Biochemist: The target is an L,D-transpeptidase Cds6 family protein from Chitinibacter: MGKIFLAYSSALLISLQPAVWAAESPTLLRSQSAKAIDALLEQWSSAWQQQLLKPYLASYADTFTPEGGLTLAQWRTQREQRVLAGEFVQIRLRDVEIVAQQLDTAEVRFVQDYRSNLLRERNRKTLWLVREHGQWKIQRELAAPAP

The starting design is a 64-residue minibinder: MDEEFIEEVRREFRRAFRDFLRRVRRSLEEGFMTPSELPMAFESFLQKFLRKVAEEVEDRLANQ

In silico complex, binder last:
């Protein structure tokens, strides 16, 4: 399928050919996806820090599946309490790594520091991302305590 | 925005702010919050309150 990027007719854009075919390179496409994934993480953590439940939940895929045997309803209740609780929330993501990336899926790992006036917690997180309707969303989320 | 609405916002703010300060005092006394975190907590409280006011104003404008 990478041949599709190189199969564009050379007769289409004679005057500006270098800019057109450079924009379709596999390296550029991976870079654009990585930037979009970073934007998802920023939107997700920012919504959490602002304690905005609806924007926070919008980062999750229609196909999202909770871990740990939770039903979707149980997960949503727990997350609603976590997002809305406290007088402030501060989120810091460190050591963000895209450990696997394909066209419509990705796996991201990072250390997450959560701080509020109720709780301080550090977790190692893995997010499995999918692209839905052109947008990256969280399909699975796993957290484990970190030192 | 009429005077009755402005006065209701003032009353709501006084009540909400008093309750907020009581919760902050408890957090400080119990060691769950440090004084250096007060500006962040204050800003979060104000943003949540002001978003509620903005939603009310927007609703009033939509009903014109």
């Amino acid at each position: 399928m990478g041949k599709i990027f190189l199969a564009y007719s050379s007769a289409l854009l004679i005057s500006l050919q270098p800019a057109v075919w450079a924009a379709e390179s596999p390296t550029l496409l991976r870079s654009q996806s990585a930037k979009a994934i970073d934007a998802l993480l920023e939107q997700w953590s920012s919504a959490w820090q602002q304690q905005l439940l609806k924007p926070y939940l919008a980062s999750y895929a229609d196909t999202f599946t909770p871990e740990g045997g939770l039903t979707l309803a149980q997960w949503r209740t727990q997350r609603e309490q976590r997002v809305l609780a406290g007088e402030f929330v501060q989120i810091r993501l460190r050591d963000v790594e895209i450990v696997a990336q394909q066209l419509d899926t990705a796996e991201v790992r990072f250390v997450q520091d959560y701080r509020s006036n109720l709780l301080r917690e550090r977790n190692r997180k893995t997010l499995w991302l999918v692209r839905e309707h052109g947008q990256w969303k969280i399909q699975r989320e796993l957290a484990a305590p970190a030192p | 925005m009429d005077e009755e609405f402005i006065e209701e916002v003032r009353r709501e703010f006084r009540r909400a702010f008093r309750d907020f300060l009581r919760r902050v005092r408890r957090s400080l006394e119990e060691g769950f919050m440090t004084p250096s975190e007060l500006p962040m907590a204050f800003e979060s409280f104000l943003q949540k309150f002001l978003r509620k006011v903005a939603e009310e104003v927007e609703d009033r404008l939509a009903n014109q």

What does the site look like?

Structural biologist: It spans target residues Q49 to K54, E80, L84, G86 to Q90, R115 and N117, mixing helices, strands and loops. Every structure and binding verdict here comes from computation, not experiment.

Biochemist: The first trial mutates the binder: S to F at position 27 and F to L at position 45. What happens?

Structural biologist: The start has no reliable pose, so neither residue has assignable contacts. The variant is inferior by the score and is dropped. It too lacks a reliable pose, leaving the decline unexplained.

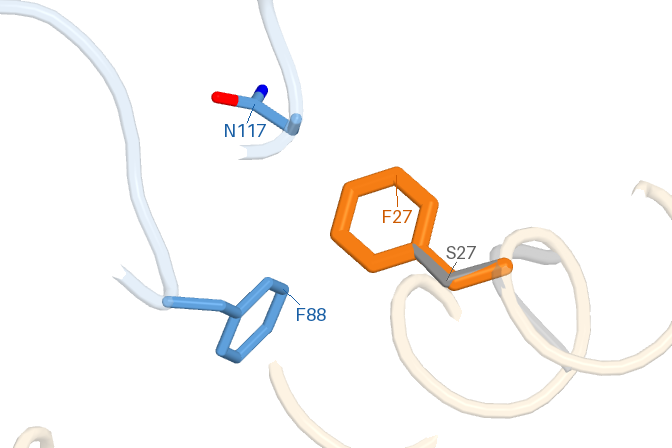
S to F at position 27 near target F88 and N117, with the old binder overlaid on the new pose (old side chain gray, new orange, target blue). In every panel, a dashed line is a polar contact in that particular model; some don't hold up in repeat predictions, and the text doesn't count them.

Biochemist: What about S to G at position 44 and Q to N at position 47?

Structural biologist: Both sit in helix 2, without defined contacts. The pair is computed to be highly favorable and becomes the current lead. G44 grazes target Q50 and Q51, while N47 hydrogen-bonds to Q50's backbone and rests against target L52. Smaller side chains may let the helix approach, though neither mutation is isolated.

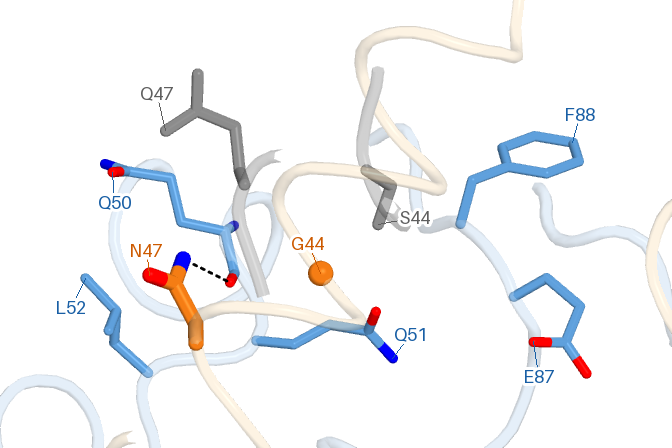
S to G at position 44 and Q to N at position 47, with target Q50, Q51 and L52.

Biochemist: And E to Y at position 37 with K to R at position 48?

Structural biologist: In helix 2, E37 contacts target F88 and salt-bridges R115; K48 lies against target L84 and hydrogen-bonds to the L84 and G86 backbones. By the score, the variant is far inferior. No dependable pose remains, perhaps because tyrosine lacks the charge or arginine fits the backbone poorly.

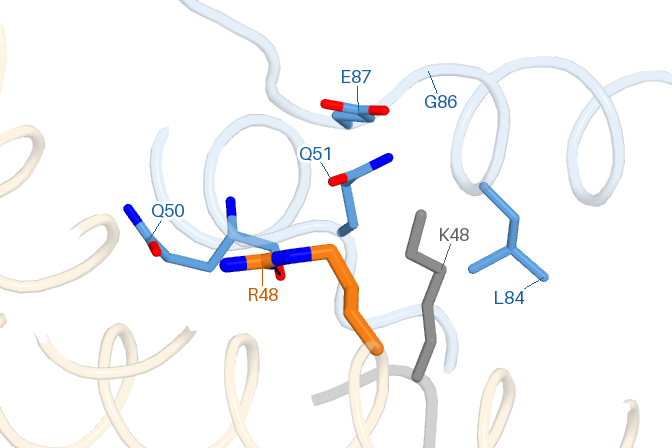
K to R at position 48, with target L84, G86 and E87.

Biochemist: V to D at position 24 and E to S at position 43?

Structural biologist: V24, in helix 1, has no lasting target contact; E43, in helix 2, brushes target Q50. This is computed to be strongly unfavorable, and the docking becomes uncertain. Aspartate may disturb the binder's own helical packing.

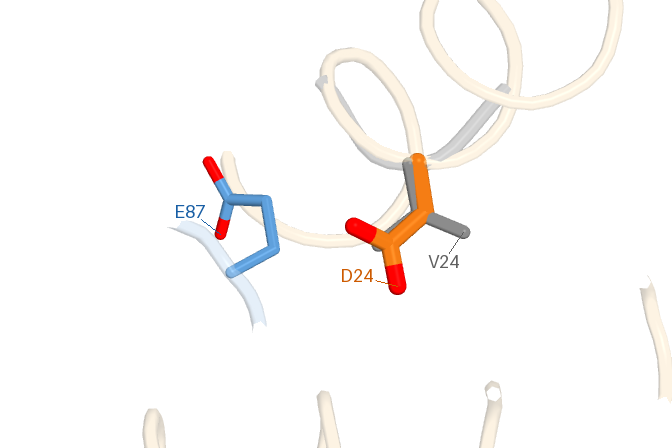
V to D at position 24 near target E87, overlaid on the earlier pose.

Biochemist: How do F to Y at position 32 and E to D at position 37 fare?

Structural biologist: F32, in the binder's loop, touches target N117; E37 engages target F88 and R115. The result is far inferior by the score. D37 keeps those partners and Y32 adds target L118, but the pose shifts and, despite gains elsewhere, binder N47 loses target Q50 and L52. That loss may outweigh the additions.

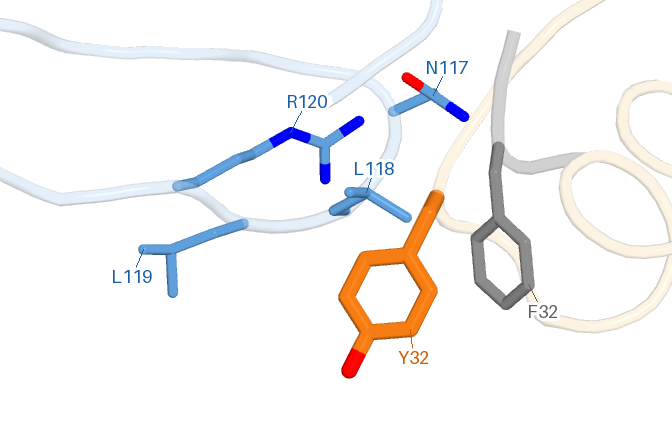
F to Y at position 32, with target N117 through R120.

Biochemist: V to K at position 24 with E to M at position 37?

Structural biologist: V24 has no regular target partner, while E37 has F88 and R115. The combination is computed to be very unfavorable, with no trustworthy pose. Methionine cannot form the salt bridge, and lysine may disrupt the fold.

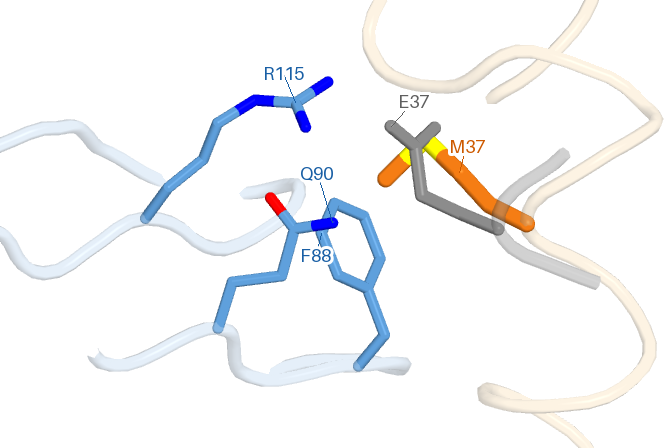
E to M at position 37 near target F88, Q90 and R115, overlaid on the earlier pose.

Biochemist: What does R to E at position 11 do?

Structural biologist: R11, in helix 1, makes no persistent target contact. The score is essentially unchanged, so the current lead stays. E11 makes none either, probably explaining why charge reversal is tolerated.

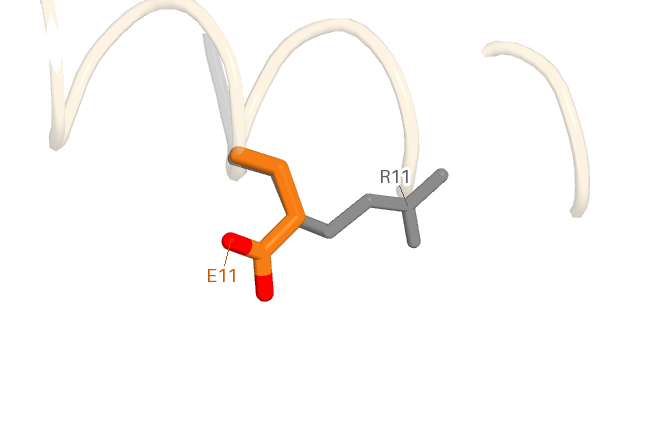
R to E at position 11, with no target residue close enough to draw.

Biochemist: And F to K at position 32?

Structural biologist: F32 leans on target N117. Lysine is superior by the score and is kept. It still touches N117, while binder A41 loses target E87. The contacts don't explain the gain; lysine may simply suit a polar setting.

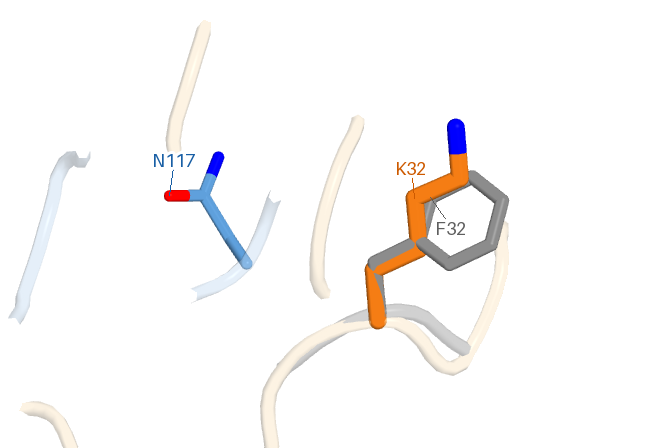
F to K at position 32, beside target N117.

Biochemist: R to F at position 23 and N to I at position 47?

Structural biologist: R23, in helix 1, salt-bridges target E87; N47 holds target Q50 and L52. Replacing both is computed to be heavily unfavorable. The binder docks differently, with F23 against a target patch including Q43, Q50 and P55, and I47 disengaged. Removing two polar anchors probably undoes the earlier arrangement.

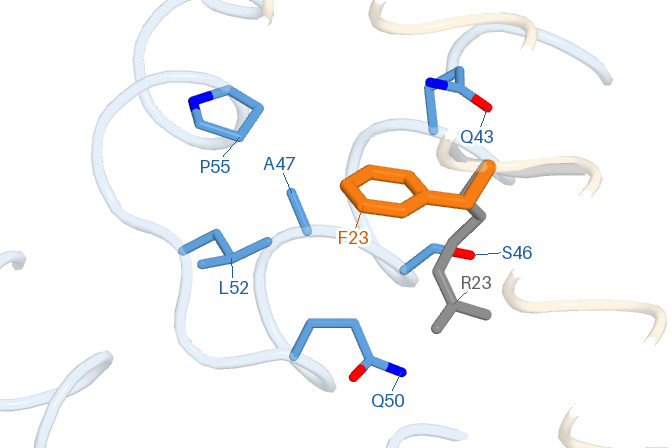
R to F at position 23 near target Q43, Q50 and P55, with the old binder overlaid on the new pose.

Biochemist: What about E to N at position 43 and A to E at position 54?

Structural biologist: E43 skims target Q50; A54, further along helix 2, has no stable target contact. Superior by the score, this variant becomes the current lead. N43 still skims Q50, and binder E54 and E58 both form salt bridges with target K54. Charge pairing plausibly helps, although position 43 may contribute.

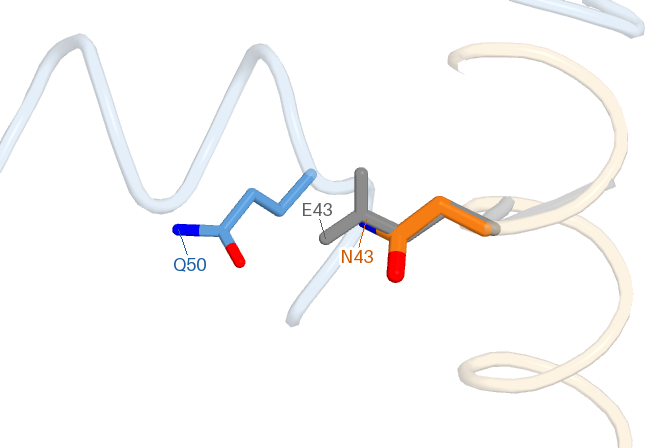
E to N at position 43, beside target Q50.

Biochemist: A to R at position 16 with R to Y at position 51?

Structural biologist: A16, in helix 1, has no consistent target partner; R51, in helix 2, rests on target L53. The pair is computed to be about neutral and isn't kept. R16 gains no partner, while Y51 touches target L53 and K54, apparently without net benefit.

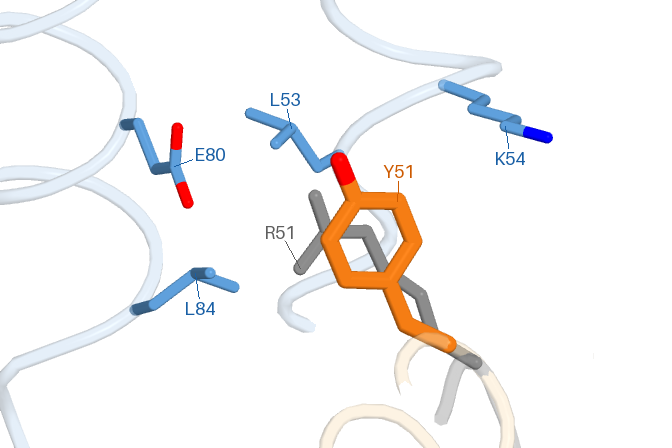
R to Y at position 51, with target L53, K54, E80 and L84.

Biochemist: And R to Y at position 51 alone?

Structural biologist: R51 again starts against target L53. The score stays about level, so arginine remains. Y51 meets target L53 and K54, and binder E54 also settles against K54. Either side chain seems able to cover the leucine.

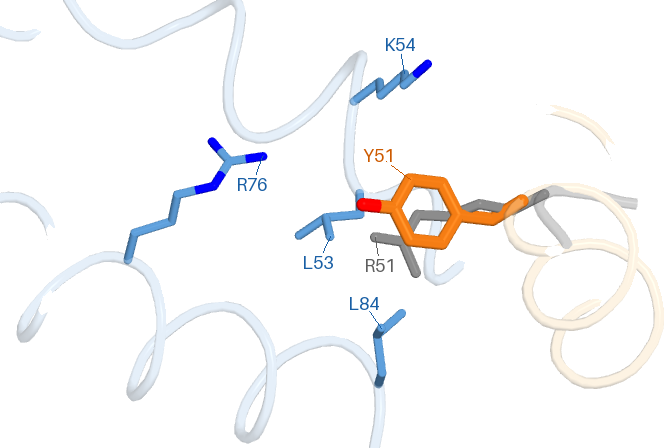
R to Y at position 51, with target L53, K54, R76 and L84.

Biochemist: S to N at position 27 and E to D at position 37?

Structural biologist: S27, in helix 1, hydrogen-bonds to target N117; E37 engages target F88 and R115. This trial is computed to be favorable, and both mutations carry forward. N27 keeps the bond and adds packing against N117, while D37 retains both partners. Binder M40 gains target Q49 and binder R51 salt-bridges target E80, though binder M33 loses target E87. The fit may be snugger, and aspartate alone seems unlikely to explain the earlier decline with Y32.

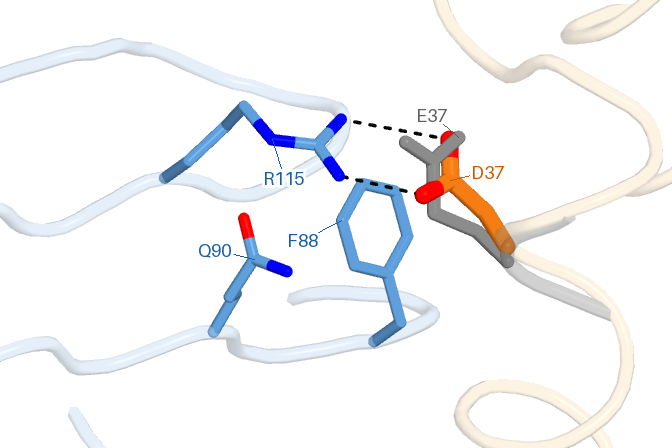
E to D at position 37, with target F88, Q90 and R115.

Biochemist: How about N to Q at position 27 and G to Y at position 44?

Structural biologist: N27 bonds to target N117; G44 lightly touches target Q50 and Q51. The variant is greatly inferior by the score and cannot be placed reliably. Tyrosine probably crowds a close approach, though the longer glutamine could also interfere.

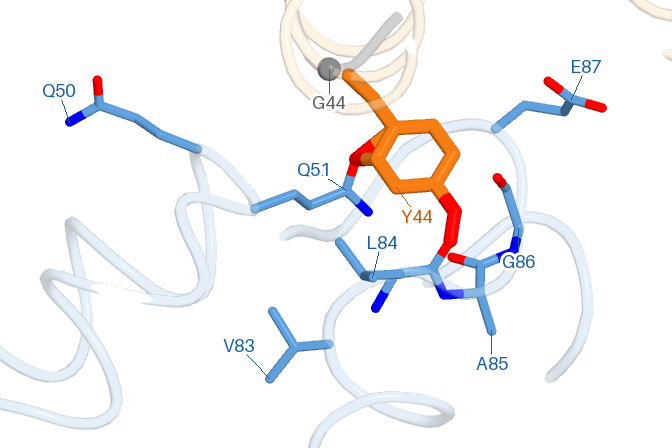
G to Y at position 44, with target Q50, Q51 and V83 through E87.

Biochemist: D to Y at position 37 and M to V at position 40?

Structural biologist: D37 meets target F88 and R115; M40, also in helix 2, lies across target Q49, F88 and Q90. Together they are computed to be sharply unfavorable mutations, leaving no credible pose. Lost charge and valine's shorter reach are both plausible causes.

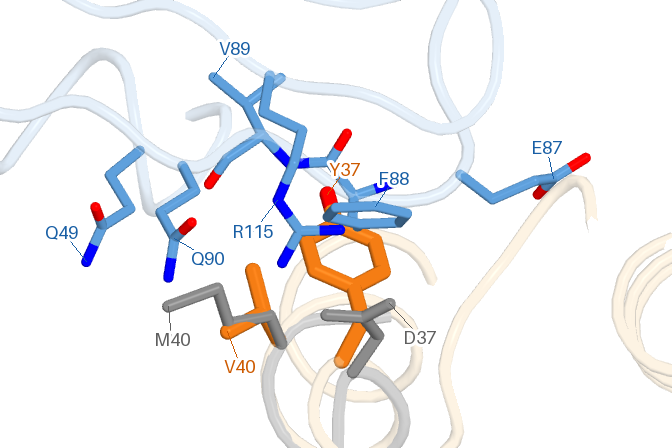
D to Y at position 37 and M to V at position 40 near target Q49, F88 and R115, overlaid on the earlier pose.

Biochemist: And N to K at position 47?

Structural biologist: N47 bonds to the target's Q50 backbone and contacts L52. By the score, lysine is far inferior. It keeps L52 but loses the hydrogen bond, and binder R51's bridge to target E80 disappears. The short amide's geometry appears important.

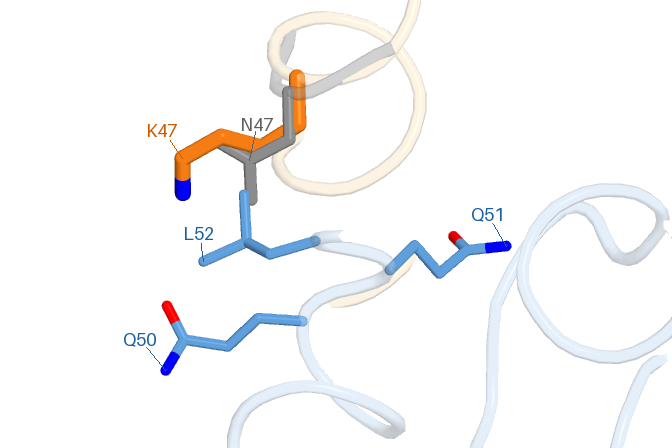
N to K at position 47, with target Q50, Q51 and L52.

Biochemist: Which design is best overall?

Structural biologist: The current lead, whose mutations give N27, K32, D37, N43, G44, N47 and E54. It is far superior to the start by the score, with a confidently predicted interface.

Its sequence is: MDEEFIEEVRREFRRAFRDFLRRVRRNLEEGKMTPSDLPMAFNGFLNKFLRKVEEEVEDRLANQ

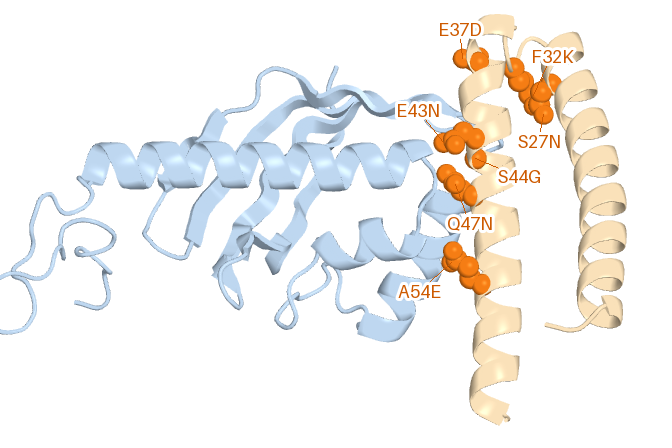
The final complex, target pale blue and binder pale orange, with side chains differing from the start as orange spheres.

Biochemist: So what does this target want from a binder?

Structural biologist: The predictions favor an interface carried mainly by helix 2: an acidic residue at 37 for target R115 and F88, glycine at 44 for close approach, asparagine at 47 for the target's Q50 backbone, and glutamate near target K54, notably at 58. Binder M40 covers target F88, binder K48 bonds to the target's L84 and G86 backbones, and binder R51 reaches target L53 and E80. From helix 1 and the loop, R23 pairs with target E87, M33 touches target F88, and polar N27 and K32 meet target N117.

They disfavor lysine at 47 and, judging only from paired mutations, uncharged residues at 37, bulk at 44, charge at 24, and hydrophobic replacements at 23 and 47. Preserving the polar anchors appears to matter more than adding contacts.